Engineer: The target is the molybdopterin synthase sulfur carrier subunit from Haemophilus influenzae: MLNVLFFAQTRELIGVDAIQLEDDFATAEAVREHLAQKGDKWALALEKGKLLVAINQTLMPLESAVKNGDEIAFFPPVTGG

The starting binder is a nanobody, numbered sequentially along its chain: QVQLQESGGGLVQAGGSLRLSCTTSGRTDSVGEVSWFRQAPGEEREFVGAIIIEFGIPYYADSVKGRFTISRDNAKNTFYLQMNSLKTEDTAVYYCAAMDGWPVTDDPGYWDYWGQGTQVTVSS

A model of the two together, with the target as the first chain:
Amino acid sequence: MLNVLFFAQTRELIGVDAIQLEDDFATAEAVREHLAQKGDKWALALEKGKLLVAINQTLMPLESAVKNGDEIAFFPPVTGG
Amino acid sequence: QVQLQESGGGLVQAGGSLRLSCTTSGRTDSVGEVSWFRQAPGEEREFVGAIIIEFGIPYYADSVKGRFTISRDNAKNTFYLQMNSLKTEDTAVYYCAAMDGWPVTDDPGYWDYWGQGTQVTVSS
């Protein structure tokens, strides 16, 4: 089971703070792809080119492995300029 | 408008630990990330790690992953670099830096505010 959190604009677009997924994903990218297929708002919120991921509260590449019990947070970057 | 001051540097033996502090002041409302960089003599500044302040989420250079940890004081004006399992290759002047927002980058050109540096020397 994965605990998936959404922060900032990602949370606003999707409309929920968190979901739980059954564990059968190899990477955070696999999770992103799966969730992006749920509908148009999910696809927009989880667009690959503007998305950061934290795995167990450390920022990681999307290609990073995930395992049962992990916490995965998706959120966008914010530039100062 | 943002002032940064490092402290806690010194001499430590290889395998040892040291904690650096970075105190921030001034107009910090828009600051979204604080980072650590280091520079050995004759080399370019090297990214060490950073923390996204809003969420408390750090990221690190590969060379220090698992050995260094970035954290924040609950008072929210001090950031720490905990350095464990130190190697002679970690010898450098360590700088903290800050920028607005959280674009997430290791490029020193994105970091607008810099401290003056603190020397860390790891002896064998």

Where do they meet?

Analyst: All structures and binding outcomes here are computed, not measured. In the binder's CDR2, I52, F55 and I57 cover a largely hydrophobic target patch that includes F7, A54, L59 and F75. Binder P58 forms a backbone hydrogen bond with target L59, and binder Y59 rests against that same leucine.

CDR3 meets the target's C-terminal tail. Binder W102 lies against P77 and V78 and hydrogen-bonds to the backbone of P76 and V78. Binder D100 touches target G80, P103 touches T79, and V104 reaches the target's L52 and L59.

Engineer: What does the first trial, P103F+V104Y, do?

Analyst: It is expected to give a much weaker binder, so the start remains the running best. The original CDR3 residues touch target T79, L52 and L59, but with both aromatics no reliable binding arrangement emerges. The rings may be too bulky, though neither can be blamed individually.

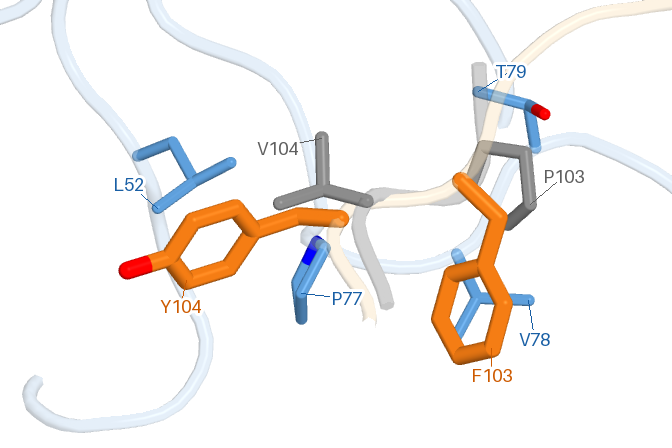
P103F+V104Y near target L52 and P77 to T79, with the old binder overlaid on the new pose, old side chains gray, new ones orange and target residues blue. Dashes in these pictures mark polar contacts in a single prediction; only those that persist from model to model count as bonds in the text.

Engineer: How about G56K+P58L in CDR2?

Analyst: This design is expected to be a slightly stronger binder and becomes the running best. Position 56 only grazes target Q57, as glycine or lysine. Binder L58 keeps the backbone bond to target L59 and adds one to Q57, plausibly because leucine has the backbone NH that proline lacks. Elsewhere, binder F55 and D100 gain hydrogen bonds to target Q57 and G80, while some packing against target F75, T58 and T79 disappears. The trial doesn't separate the two changes.

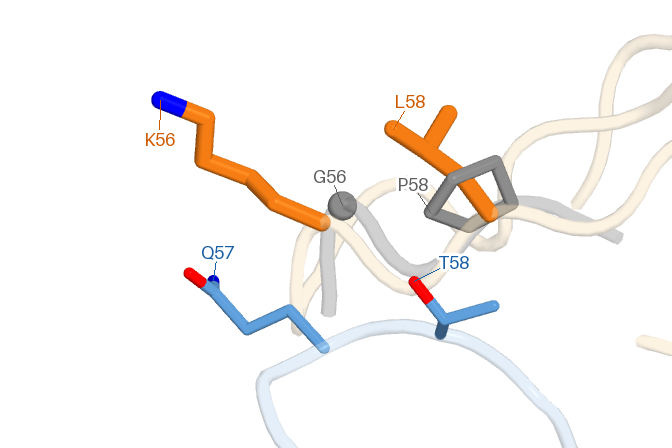
G56K+P58L beside target Q57 and T58.

Engineer: With those carried forward, what does D100E do?

Analyst: Predicted binding is about the same, and D100 stays. The longer acid in CDR3 keeps the backbone bond to target G80, which needs no particular side chain. It loses the packing there, while binder V104 gains contact with target L59.

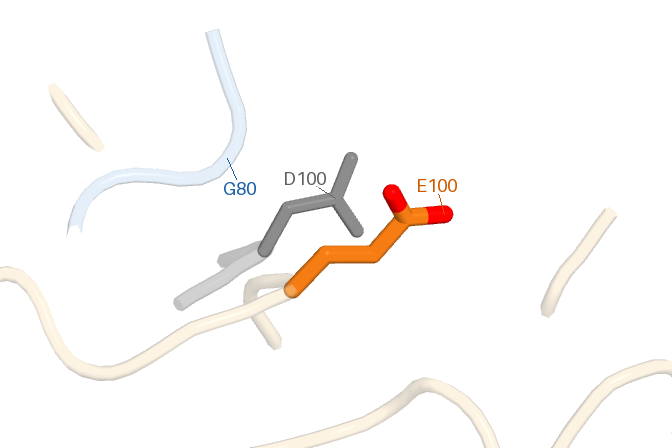
D100E next to target G80.

Engineer: And W102L?

Analyst: A much weaker binder is expected, so the change is dropped. In the running best, W102 touches target A8, F75, P77 and V78 and hydrogen-bonds to the tail's backbone. With leucine, the binder cannot be placed with confidence. Leucine is hydrophobic too, but probably cannot replace the indole's broad face and hydrogen-bonding NH.

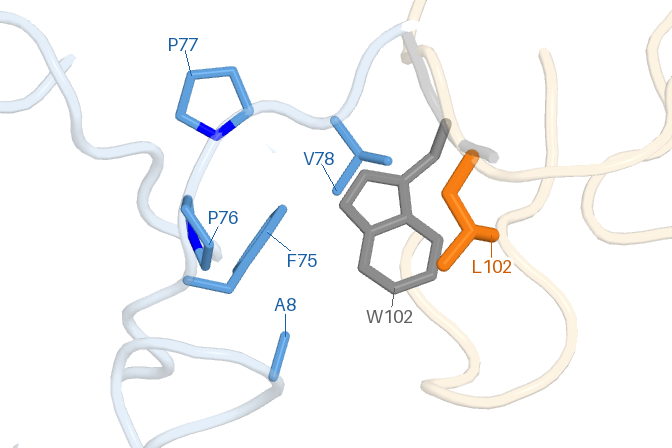
W102L among target A8, F75, P76, P77 and V78.

Engineer: What happens with I57Y+D100L?

Analyst: The pair is expected to make a weaker binder and isn't kept. Binder Y57 retains target F7, A54 and F75 and reaches A73, but leaves Q57 and L59. L100 gives up the aspartate's hold on target G80. The binder shifts, and its L58 loses the backbone-to-backbone bonds with target Q57 and L59, although a different hydrogen bond to Q57 appears. The larger ring may push CDR2 out of register, but either change could contribute.

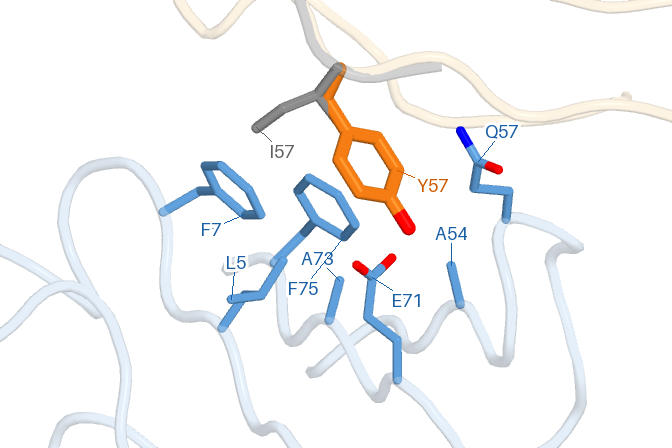
I57Y near target F7, A54, Q57, A73 and F75, with the old binder overlaid on the new pose.

Engineer: And I57V alone?

Analyst: It is expected to be a comparable binder, so I57 stays. Valine still touches target A54, Q57 and L59 but no longer reaches F7 or F75, and binder F55 loses its hydrogen bond to Q57. A smaller branched side chain seems tolerable here.

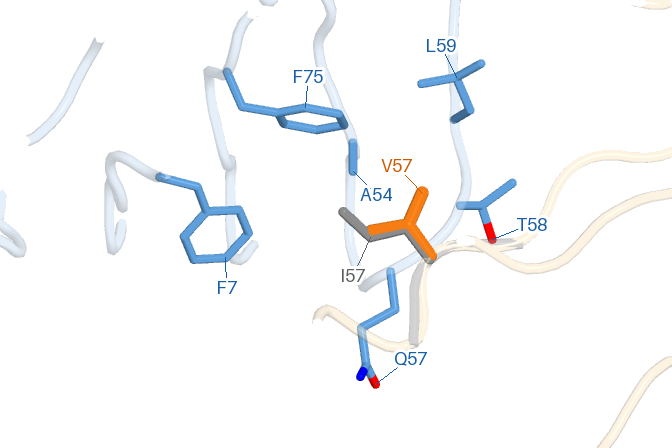
I57V with target F7, A54, Q57, T58, L59 and F75.

Engineer: How does Y59V+W102I fare?

Analyst: That design is expected to be a far weaker binder and is set aside. It removes the CDR2 ring lying on target L59 and the CDR3 indole holding the tail, and no dependable pose remains. Given W102L, losing tryptophan could be enough, which leaves the effect of Y59V unknown.

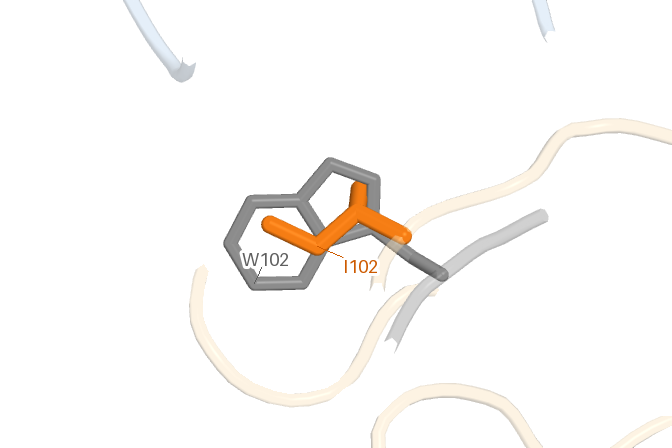
W102I, with the old binder overlaid on the new pose.

Engineer: What about G101T in CDR3?

Analyst: Expected binding is essentially unchanged, and glycine remains. G101 only brushes the target's tail, whereas threonine sits against V78 and hydrogen-bonds to the backbone of V78 and G80. Some packing appears elsewhere too, but binder F55 and D100 lose their bonds to target Q57 and G80. The gains and losses may cancel.

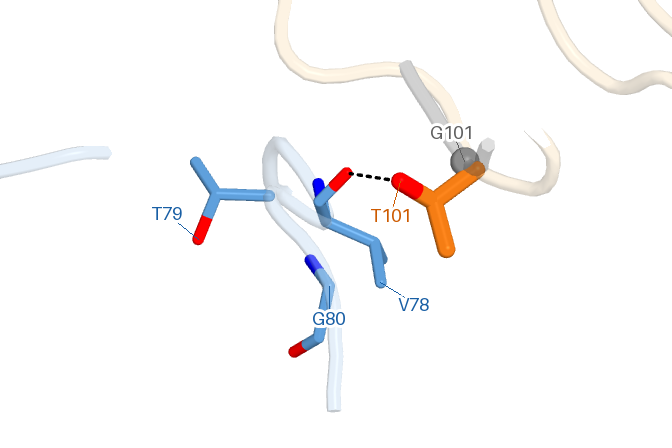
G101T alongside target V78, T79 and G80.

Engineer: What does L58V give?

Analyst: It is expected to be a slightly stronger binder, making it the new running best. Both residues form the same backbone bonds with target Q57 and L59, so the contacts don't explain the gain. Valine's preference for an extended backbone might help this strand-like pairing.

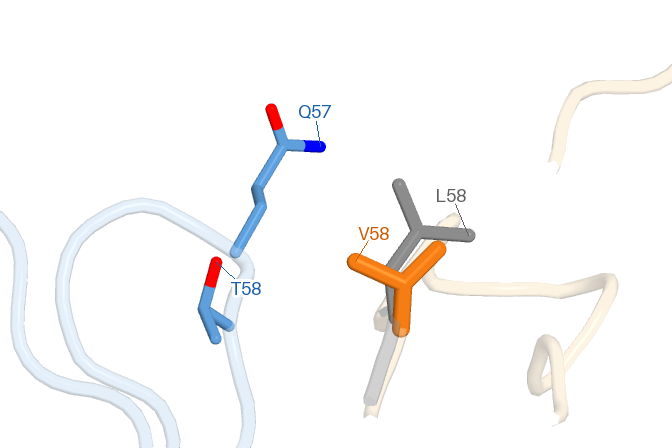
L58V beside target Q57 and T58.

Engineer: From there, what about V58R+P103D?

Analyst: The prediction is a weaker binder, so neither change is carried forward. R58 preserves the backbone pairing. D103 presses on target V78, which proline only skims, and binder W102 gains hydrogen bonds to target T79. In CDR2, however, I52 loses target F75, and I57 trades target Q57 and L59 for F7. Closer contact with the tail may come at the hydrophobic patch's expense, though the responsible change is unclear.

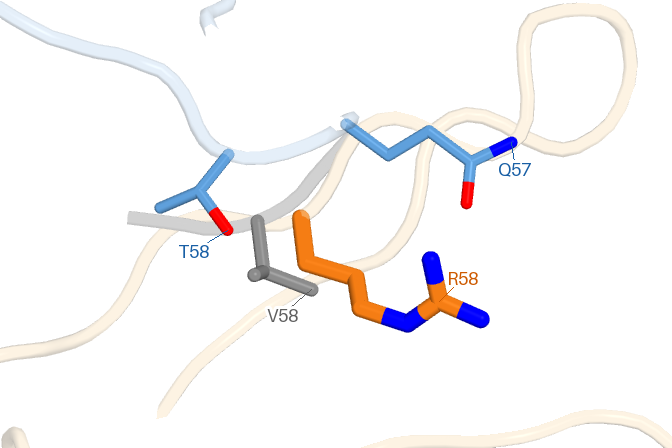
V58R near target Q57 and T58.

Engineer: And D100N+G101W?

Analyst: This one is expected to be a weaker binder, leaving the running best as it is. W101 spreads over target V78, G80 and G81, much more contact than glycine makes, but N100 lets go of G80. Binder W102 also loses target F75, P77 and its hydrogen bond to P76. The new indole may displace its neighbour, although D100N could matter too.

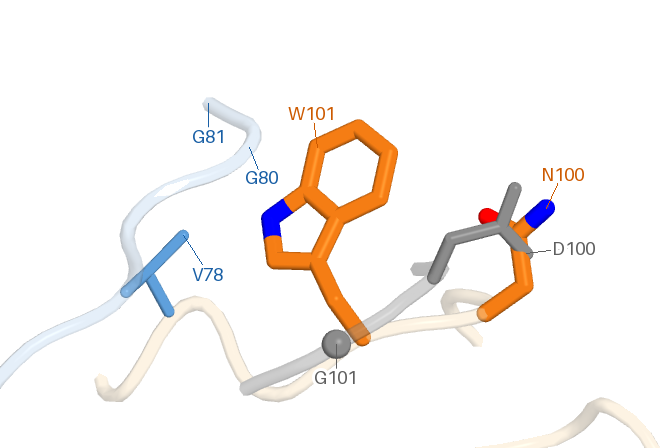
D100N+G101W with target V78, G80 and G81.

Engineer: What comes of F55L+Y110D?

Analyst: A much stronger binder is expected, and it becomes the running best. In CDR2, F55 touches target F7 and has a backbone hydrogen bond to Q57. L55 lacks that bond but nestles against both F7 and F75. In CDR3, position 110 has no lasting target contact before or after, and W102 loses target A8.

Leucine may fit the aromatic pair better, or D110 may act indirectly through loop shape or charge. These modest contact differences don't fully explain so large a gain, and neither change can take sole credit.

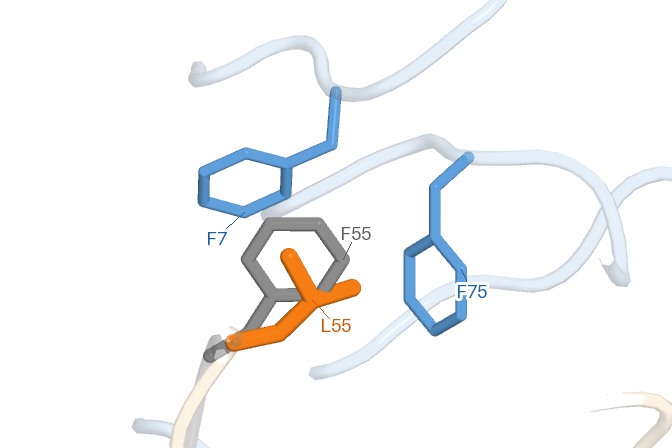
F55L against target F7 and F75.

Engineer: On that background, what does P103L do?

Analyst: It is expected to make the binder weaker, so proline stays. Leucine turns a glancing contact with target V78 into a firm one, and binder W102 gains target A8 and a backbone bond to T79. Yet binder I52, I57 and D100 lose target F75, L59 and G80, respectively. Proline may shape CDR3 so that both loops sit well together, which would also fit the trials containing P103F and P103D.

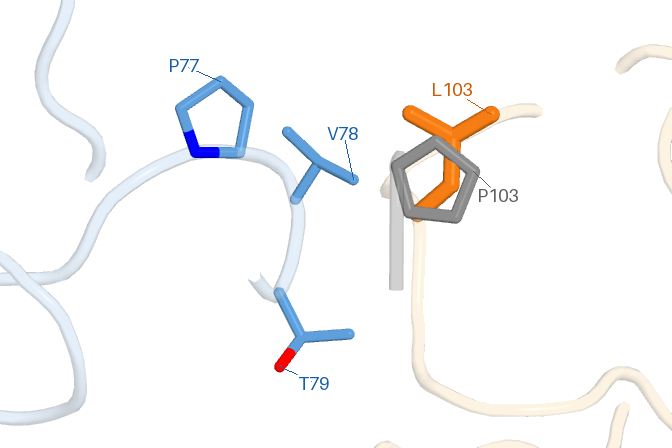
P103L beside target P77, V78 and T79.

Engineer: And V58L+D100Y?

Analyst: A weaker binder is expected, and the pair is dropped. L58 keeps the backbone bonds but loses valine's contact with target T58. Y100 merely skirts target G80 and G81, whereas aspartate sits against G80. The earlier slight preference for valine suggests V58L contributes, but its share is uncertain.

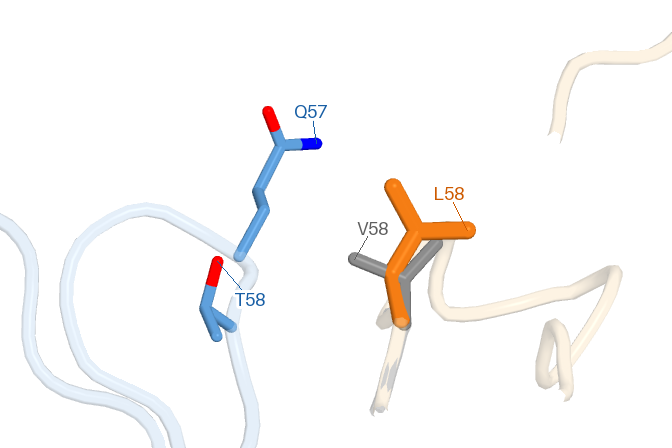
V58L next to target Q57 and T58.

Engineer: Which design is best overall?

Analyst: The one carrying F55L+G56K+P58V+Y110D relative to the start: QVQLQESGGGLVQAGGSLRLSCTTSGRTDSVGEVSWFRQAPGEEREFVGAIIIELKIVYYADSVKGRFTISRDNAKNTFYLQMNSLKTEDTAVYYCAAMDGWPVTDDPGDWDYWGQGTQVTVSS

It is expected to be a much stronger binder than the starting nanobody, and its interface is predicted with confidence.

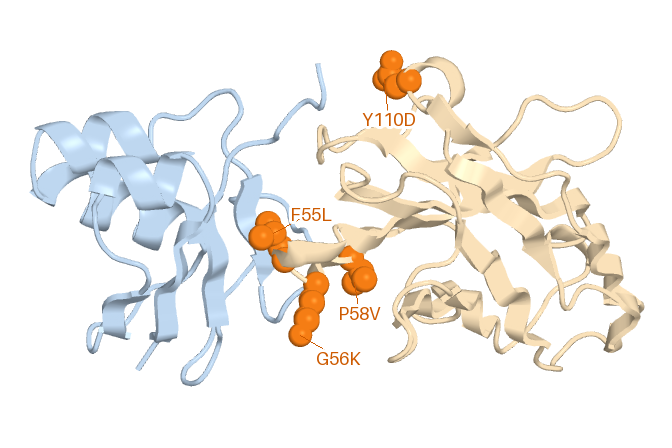
The whole final complex, with the target pale blue, the binder pale orange and side chains that differ from the start as orange spheres.

Engineer: So what does this target want from a binder?

Analyst: The predictions favor aliphatic CDR2 side chains, I52, L55 and I57, over the target's patch of F7, A54, L59 and F75, with valine tolerated at 57. Binder position 58 pairs its backbone with target Q57 and L59, and valine slightly outdoes leucine there. Binder Y59 and V104 add hydrophobic contact with target L59 and L52. L55 is supported only together with D110, and K56 only alongside a replacement for P58.

At the target's tail, the predictions favor keeping binder W102 above all, flanked by a small residue at 101 and proline at 103, with an acid at 100. They argue against aliphatic replacements for W102 and, from paired changes only, against large rings at 57, 100, 101 and 104. Extra contact with the tail is not expected to help when it loosens CDR2 or W102.